# Swapping antibody residues against a cupin domain

The binder covers a patch of strands and loops, edged by a little helix, on a cupin type-2 domain-containing protein from an Acidobacteriota bacterium. The surface mixes charged side chains with nonpolar ones, including exposed prolines.

Target sequence: MTVNMFDELMEKEQMPGFKGRFVHTDRMTIVRWDIAEGAVLPEHSHSQEQITTILSGEFEMVIDGQPHQMVEGSVAVIPSNTVHKGRALTACRAFDVWSPVRDDYQ

Starting antibody Fv: VH: QVQLQQSGGGSVKPGGSLKLSCSASGFSITSYYMSWVRQTPEKRLEWVASMFSDRAPDYPDTVKGRFTISRDTVKNIVYLQMSSLRSEDTAMYYCVRDSLGSAYWGQGTTVTVSS VL: DVLLTQTPLSLPVSLGEQASISCRSSQSIPKVHGGYYLEWYLQKPGQSPKLLIYKASDRASGVPDRFSGSGSGTDFTLKISRVEAEDLGIYYCFQRLYLPYTFGGGTKLEIK

Here is the predicted structure of the unmutated complex.
Amino acid sequence: MTVNMFDELMEKEQMPGFKGRFVHTDRMTIVRWDIAEGAVLPEHSHSQEQITTILSGEFEMVIDGQPHQMVEGSVAVIPSNTVHKGRALTACRAFDVWSPVRDDYQ
Amino acid sequence: QVQLQQSGGGSVKPGGSLKLSCSASGFSITSYYMSWVRQTPEKRLEWVASMFSDRAPDYPDTVKGRFTISRDTVKNIVYLQMSSLRSEDTAMYYCVRDSLGSAYWGQGTTVTVSS
Amino acid sequence: DVLLTQTPLSLPVSLGEQASISCRSSQSIPKVHGGYYLEWYLQKPGQSPKLLIYKASDRASGVPDRFSGSGSGTDFTLKISRVEAEDLGIYYCFQRLYLPYTFGGGTKLEIK
């Protein structure tokens, strides 16, 4: 299917409190996250560039050692191999986009 | 050179309070997840506090409401304020700089709670 | 809460023998970011704990290759291929994926 509704995609809990609905192409991965209040994004890095957009809620992200409070409408760019971690201060909905594909999420 | 210098321990009666200090050098505490871990006389290790940011510290239920982790980012010091202390809080308290694949532990500070 | 059960509690060995220590989790630890957020620490007598293994199988800097970690889900293992005198002490597993973060009860490695 070329056009889908996110609500109709299969939900997968990729890590505790992070429930995602994924679309993978040849070159990109996008996910819509529903994130539980208090959920922790464990510290990590990856070769894919990442863009994170907060659609609702408050999410604090530490990117390359610098803390950022993200709220509805916030957009973060995370370059390749940049260490990051985070914490949902409230329940959140977010988009993540990676290029190239996040193979470890397939 | 990364160093964690701890102070503030001692003996106190049940119901008492103590404030532990952890002075960091060689890195900024704002760039790392800072934690407190205690080791009981029976050699059990227990995580007791972590500070991801000023807005959302974490505690296990055993100490929640009694212990408070805080920091002074100008002085580069992490604190553990302990109140309503019980005999089971007797332990060696370690300050830890947590990072994936790299953990630096302070020298430890002894807290003894006895009547 | 995730309970980590280590076996054995005490492991007497002769120098040069292989040692194997088990850490069993009360609930499955999923693979996240290419690994399992489970760590192994060694505390030598009179010292602070020191990190040996992270993400279940990756050696921390400076850790000899005779130490190896493996496992998935609920079952994790630390192996020492040839025990040396400096390896004696208490080994702890630690999970850092689910709050509250929890340690195993410890395994004392000692000479027969």
């Amino acid at each position: 299917m070329t056009v889908n509704m996110f609500d109709e995609l299969m939900e997968k809990e990729q890590m505790p409190g992070f429930k995602g609905r994924f679309v993978h192409t040849d070159r990109m991965t996008i996910v819509r996250w529903d994130i539980a209040e208090g959920a922790v994004l464990p510290e990590h890095s990856h070769s894919q560039e990442q863009i994170t957009t907060i659609l609702s809620g408050e999410f604090e992200m530490v990117i390359d050692g610098q803390p950022h409070q993200m709220v509805e409408g916030s957009v973060a760019v995370i370059p390749s191999n940049t260490v990051h971690k985070g914490r949902a201060l409230t329940a959140c909905r977010a988009f993540d986009v990676w290029s190239p594909v996040r193979d470890d999420y397939q | 050179q990364v160093q964690l210098q701890q102070s503030g321990g001692g003996s106190v009666k049940p119901g008492g309070s103590l404030k532990l200090s952890c002075s960091a050098s060689g890195f900024s505490i704002t760039s790392y997840y800072m934690s407190w871990v205690r080791q009981t006389p029976e050699k059990r290790l227990e995580w007791v506090a972590s500070m991801f940011s000023d807005r959302a510290p974490d505690y296990p239920d055993t100490v929640k409401g009694r212990f408070t982790i805080s920091r002074d980012t100008v002085k580069n010091i992490v604190y553990l304020q302990m109140s309503s202390l019980r005999s089971e809080d007797t332990a060696m308290y370690y300050c830890v700089r947590d990072s994936l694949g790299s953990a630096y532990w302070g020298q430890g500070t002894t807290v003894t709670v006895s009547s | 809460d995730v309970l980590l059960t280590q076996t054995p509690l005490s492991l007497p060995v002769s120098l040069g023998e292989q040692a194997s220590i088990s850490c069993r989790s009360s609930q499955s630890i999923p693979k996240v970011h290419g690994g399992y957020y489970l760590e192994w620490y060694l505390q030598k007598p009179g010292q602070s704990p020191k990190l040996l293994i992270y993400k279940a199988s990756d050696r921390a800097s400076g850790v000899p290759d005779r130490f190896s970690g493996s496992g998935s889900g609920t079952d994790f293992t630390l192996k020492i291929s040839r025990v040396e005198a400096e390896d004696l002490g208490i080994y702890y597993c630690f999970q850092r994926l689910y709050l509250p973060y929890t340690f195993g009860g410890g395994t004392k490695l000692e000479i027969k």

Binder residues are marked HC (heavy chain) or LC (light chain), and unmarked residues belong to the target. Numbering runs sequentially along each chain. All structures and effects described here come from computer prediction, not measurement.

## HC Y33L + HC D98Q + HC S99I + LC L97S

HC Tyr33 in CDR-H1 grazes Lys85. In CDR-H3, HC Asp98 brushes Glu43 and HC Ser99 hydrogen-bonds to it, while LC Leu97 in CDR-L3 rests on Pro16. The modelled interface deteriorates sharply. No reliable pose emerges, and blame cannot be divided among four swaps.

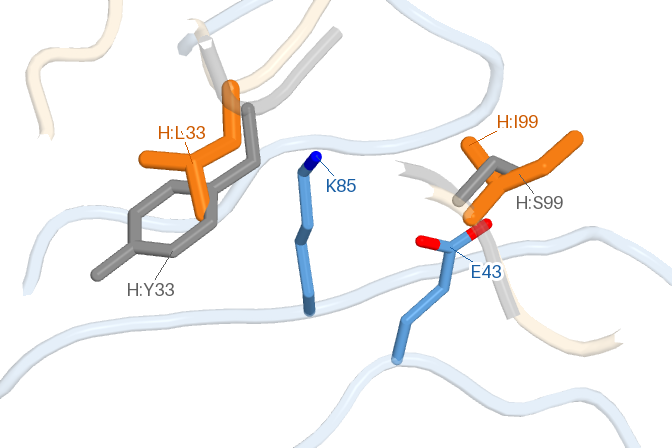
HC Y33L and HC S99I overlaid on the earlier pose near Glu43 and Lys85, with old side chains gray, new ones orange and target residues blue. These views use one predicted model apiece and draw its polar contacts as dashes; a bond that most other predictions lack is treated as absent in the text.

## HC S99T + LC V32D

This candidate alters the HC Ser99 partner of Glu43 and LC Val32, which lies against Met15 from CDR-L1. A large deterioration follows, leaving the modelled pose uncertain. Threonine keeps a hydroxyl, so placing a charge beside methionine is a plausible, though unisolated, cause.

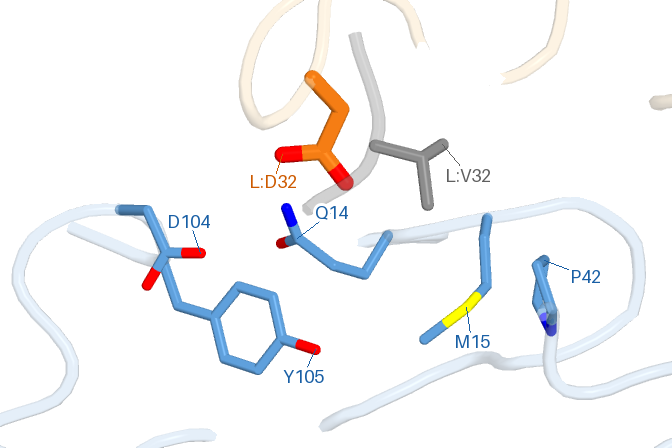
LC V32D overlaid on the earlier pose near Met15 and Pro42.

## LC L97G

Glycine removes the LC Leu97 side chain that covers Pro16. The modelled interface deteriorates severely, with no dependable placement. Nonpolar contact with the proline ring probably matters, although glycine may also loosen the loop.

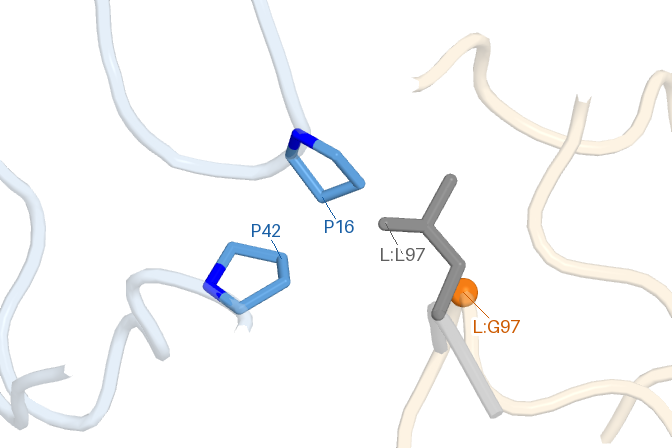
LC L97G overlaid on the earlier pose beside Pro16 and Pro42.

## HC S31T + HC F52V

HC Ser31 touches Gly65, and HC Phe52 in CDR-H2 spans Val62, Lys85, Gly86 and Arg87. The modelled interface holds about level, and the starting design stays. HC Thr31 still touches Gly65, while HC Val52 meets Val62 and Pro67. New hydrogen bonds, from HC Tyr33 to Glu60 and HC Ser53 to Gln69, may offset the lost packing.

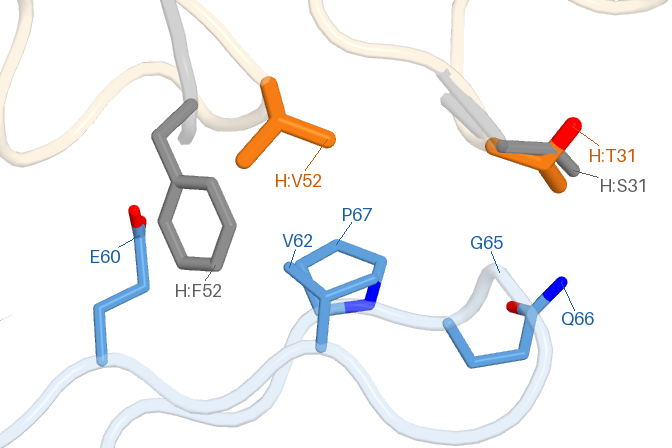
HC F52V and HC S31T near Val62, Gly65 and Pro67, with the old binder overlaid on the new pose.

## HC S31L + LC Y37N + LC L97F + LC L99I

HC Ser31 sits on Gly65, LC Leu97 sits on Pro16, and LC Leu99 skims Val40. LC Tyr37 in CDR-L1 contacts Pro42 and hydrogen-bonds to the Glu43 backbone. These swaps make the modelled interface deteriorate badly, without a trustworthy pose. Asparagine may be too short to do both of tyrosine's jobs, but any swap could contribute.

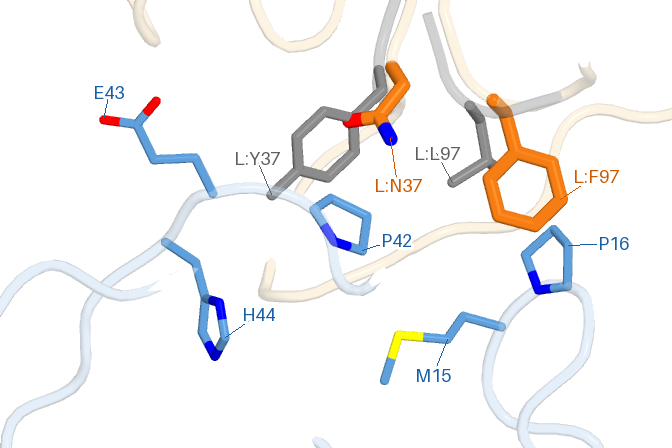
LC Y37N and LC L97F overlaid on the earlier pose near Pro16, Pro42 and Glu43.

## HC R55I + LC G34A

HC Arg55 in CDR-H2 forms a salt bridge with Glu58, hydrogen-bonds to Gln69 and leans on Leu89. LC Gly34 just reaches Asp104. The deterioration is steep, and the modelled binder has no settled position. Isoleucine can make neither of arginine's polar contacts, a likely explanation, though the alanine is not tested separately.

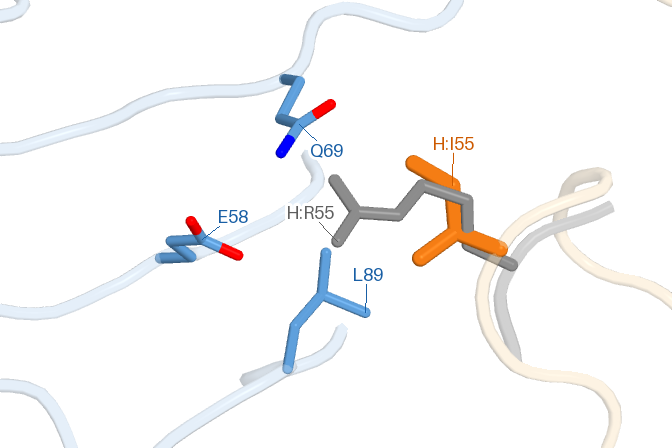
HC R55I beside Glu58, Gln69 and Leu89.

## HC S53V

HC Ser53 in CDR-H2 hydrogen-bonds to Glu60. With valine there, the modelled interface deteriorates greatly and no convincing pose remains. The carboxylate probably needs a small donor, which a branched hydrocarbon cannot supply.

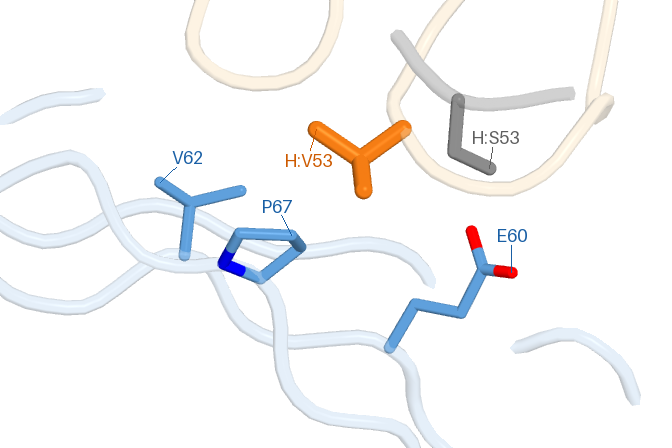
HC S53V beside Glu60, Val62 and Pro67.

## LC H33L

LC His33 in CDR-L1 nestles against Met15, Pro42, His44 and Tyr105, hydrogen-bonding to the last two. The modelled interface improves, making this candidate the best design so far. Leucine gives up both hydrogen bonds and the Tyr105 contact but keeps the other packing. This pocket seems to value a nonpolar fit above polar bonds.

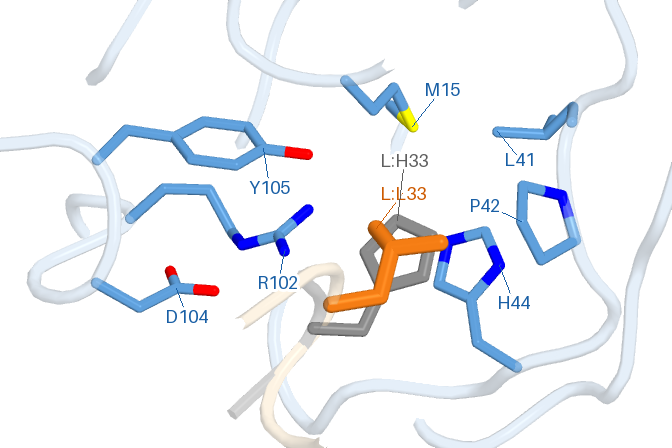
LC H33L among Met15, Pro42, His44 and Tyr105.

## HC S53M + HC S99G + LC L33N + LC Y37R

These swaps replace the serines that hydrogen-bond to Glu60 and, in the starting model, Glu43. They also replace pocket-filling LC Leu33 and LC Tyr37 on Pro42. The modelled interface deteriorates drastically, and its pose is unresolved. Losing the Glu60 donor and making the pocket residue polar could both hurt.

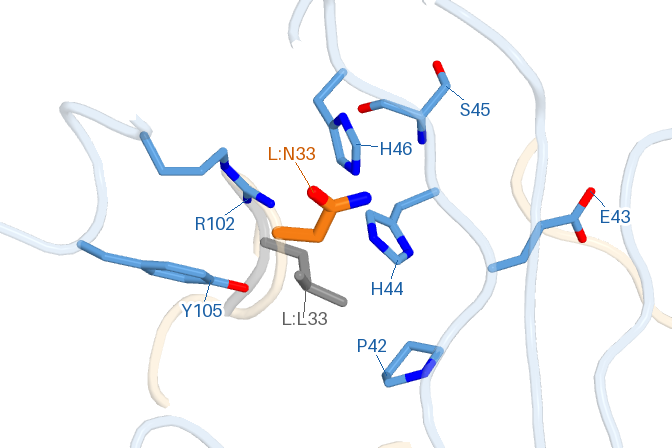
LC L33N overlaid on the earlier pose near Pro42, His44 and Tyr105.

## LC L99F

In the best design so far, LC Leu99 of CDR-L3 has no consistent target contact. Phenylalanine makes the modelled interface deteriorate. It finds no steady partner either, so contacts do not explain the result.

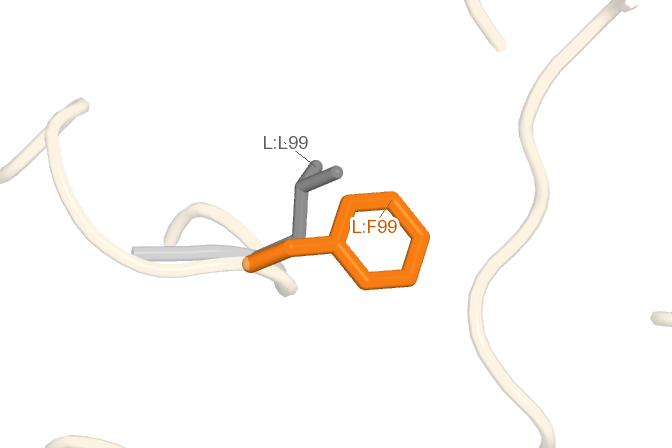
LC L99F, with no target residue near enough to draw.

## HC L100M + LC L97V

HC Leu100 in CDR-H3 lies against Glu43 and bonds to it through its own backbone, while LC Leu97 covers Pro16. Heavy deterioration results, with no credible modelled pose. Both replacements are nonpolar, which suggests that shape matters at one site or both.

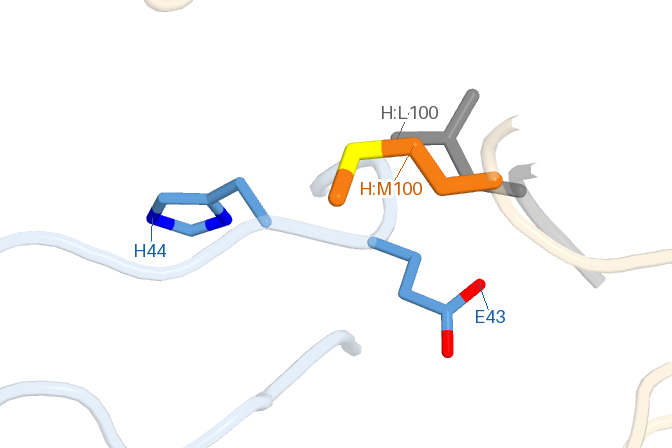
HC L100M beside Glu43 and His44.

## HC Y32V + HC D98M

HC Tyr32 and HC Asp98 each only graze Lys85 at this stage. The modelled interface deteriorates. HC Val32 retains a faint touch, HC Met98 has no steady one, and HC Phe52 stops packing on Lys85. The old residues may help arrange the loops around that lysine.

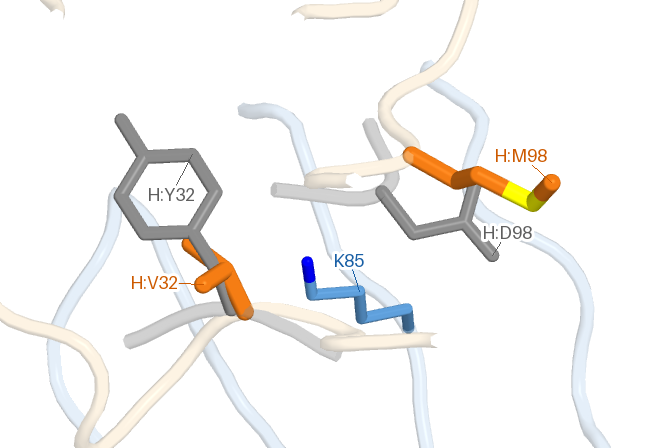
HC Y32V and HC D98M near Lys85.

## HC Y33T + LC L33I + LC R96G + LC L99F

HC Tyr33 brushes Val40, Lys85 and Arg87, and LC Leu33 fills its pocket. LC Arg96 and LC Leu99 lack steady target contacts. The modelled interface improves greatly, and all four swaps carry forward.

LC Ile33 keeps the pocket contacts, HC Thr33 grazes Lys85, and LC Gly96 still has no steady partner. HC Ala56 loses its backbone hydrogen bond to Arg87. LC Phe99, unhelpful alone, now rests on Val40, perhaps because smaller neighbours make room. No single swap can take the credit.

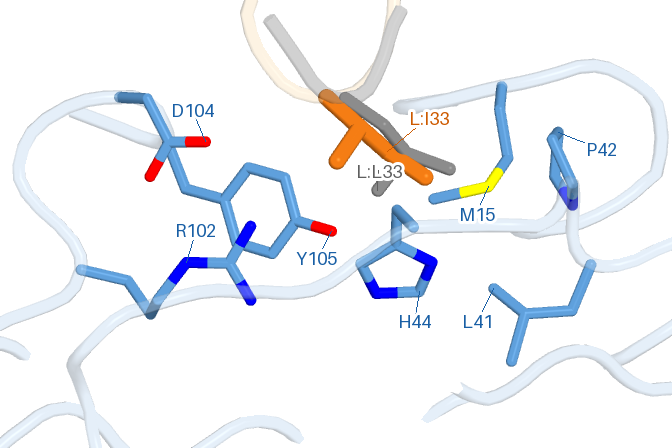
LC L33I among Met15, Pro42 and His44.

## HC R55S

HC Arg55 here pairs with Glu58 and leans on Leu89. Against the new best design so far, the modelled interface deteriorates sharply. Serine still touches Leu89, but the salt bridge vanishes, as does HC Ala56 packing on Arg87. This isolated swap suggests that arginine's charge and reach matter.

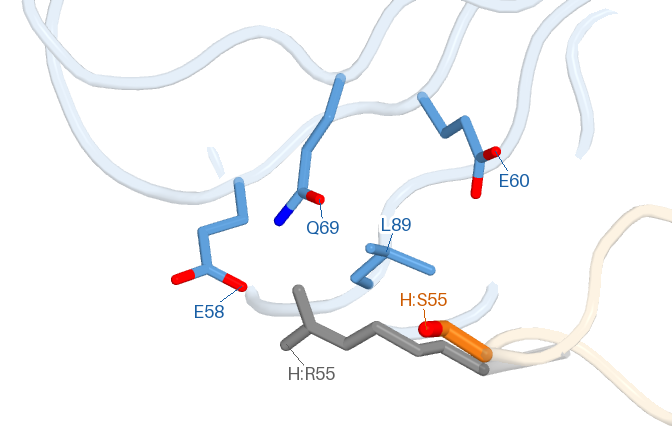
HC R55S near Glu58, Gln69 and Leu89.

## LC I33L + LC Y98L

LC Ile33 contacts Met15, Pro42 and His44, and LC Tyr98 in CDR-L3 lies on Pro16. An improvement in the modelled interface makes this the best design so far. LC Leu33 keeps the same partners, while LC Leu98 only skims Pro16. The bond from HC Ala56 to Arg87 returns, and LC Phe99 loses its Val40 packing. This trade does not clearly explain the gain.

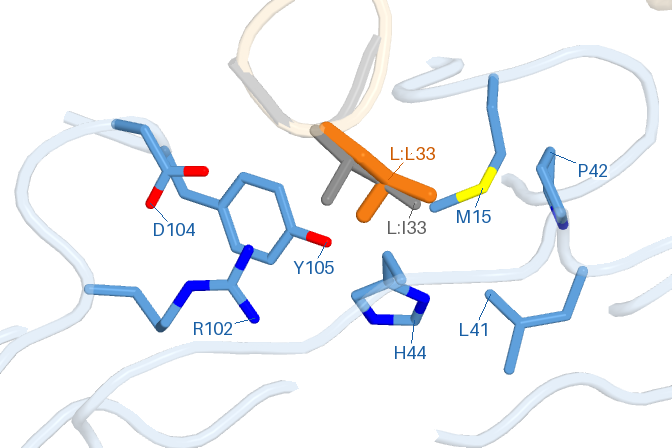
LC I33L among Met15, Pro42 and His44.

## LC K31R + LC V32P

In CDR-L1, LC Lys31 brushes Gln14 and LC Val32 rests on Met15. The modelled interface deteriorates severely, leaving no reliable pose. Arginine preserves the charge, so proline distorting the loop is the likelier suspect.

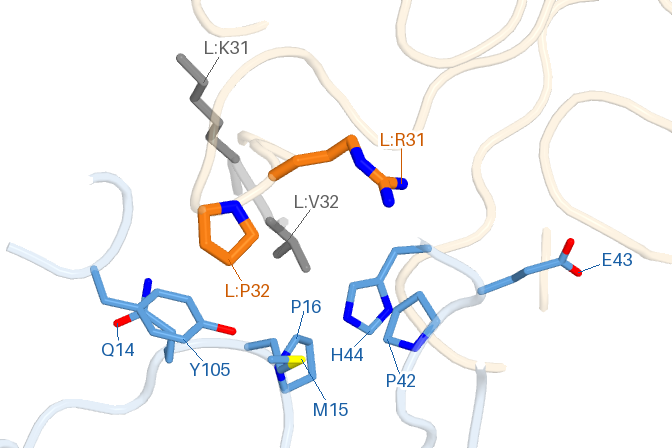
LC V32P and LC K31R overlaid on the earlier pose near Gln14 and Met15.

## HC S53A + LC L97I

This candidate removes the HC Ser53 hydroxyl that bonds to Glu60 and reshapes LC Leu97 on Pro16. The modelled interface shows a large deterioration. LC Ile97 still covers Pro16, and LC Pro30 and LC Val32 gain packing on Pro16 and Pro42, respectively. However, HC Ala53 only grazes Glu60, and HC Asp54 now sits near that like charge. Repulsion replacing a hydrogen bond is a plausible cause.

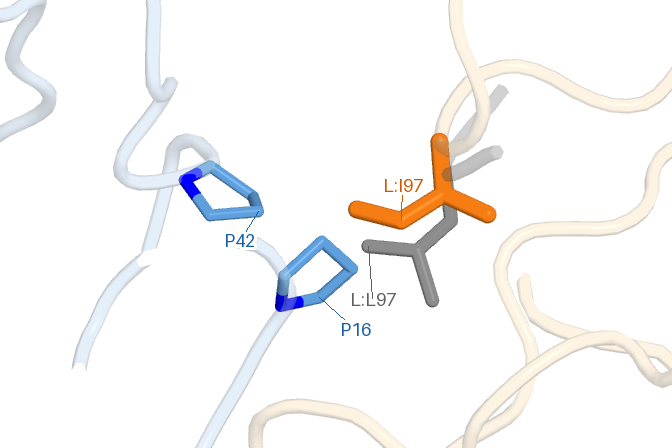
LC L97I beside Pro16 and Pro42.

## The final design and what the target wants

The best design overall carries HC Y33T + LC H33L + LC R96G + LC Y98L + LC L99F. Its modelled interface is confidently placed and greatly improved over the start, and in this model HC Thr33 hydrogen-bonds to Lys85.

Final sequence: VH: QVQLQQSGGGSVKPGGSLKLSCSASGFSITSYTMSWVRQTPEKRLEWVASMFSDRAPDYPDTVKGRFTISRDTVKNIVYLQMSSLRSEDTAMYYCVRDSLGSAYWGQGTTVTVSS VL: DVLLTQTPLSLPVSLGEQASISCRSSQSIPKVLGGYYLEWYLQKPGQSPKLLIYKASDRASGVPDRFSGSGSGTDFTLKISRVEAEDLGIYYCFQGLLFPYTFGGGTKLEIK

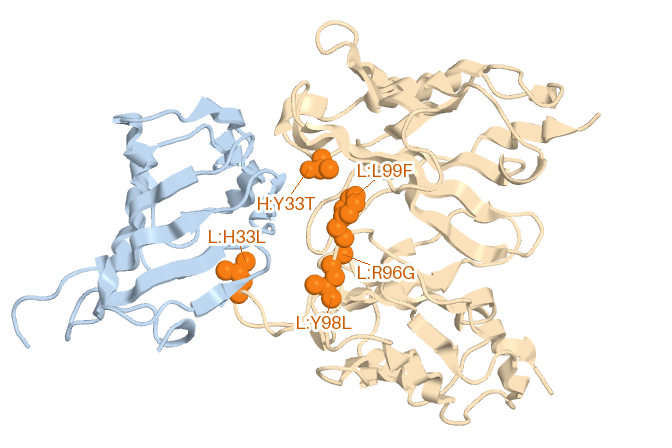
The final complex, with the target pale blue, the binder pale orange and side chains that differ from the start as orange spheres.

On the heavy chain, the predictions favor polar partners for the target's charges: a small hydroxyl at HC 53 for Glu60 and arginine at HC 55 for Glu58. HC Asp58 pairs with Arg87 and HC Leu100 meets Glu43, though neither is tested alone. HC 52 supplies nonpolar packing on Val62, with some apparent freedom in size.

On the light chain, they favor leucine or isoleucine at LC 33 against Met15, Pro42 and His44, and leucine at LC 97 over Pro16. With less certainty, they support keeping LC Val32 on Met15 and LC Tyr37 on Pro42 and the Glu43 backbone.

The swaps to avoid, by these predictions, are those that strip the partners from Glu58 and Glu60, uncover Pro16, or put charge or proline at LC 32. Phenylalanine at LC 99 appears acceptable only alongside other changes.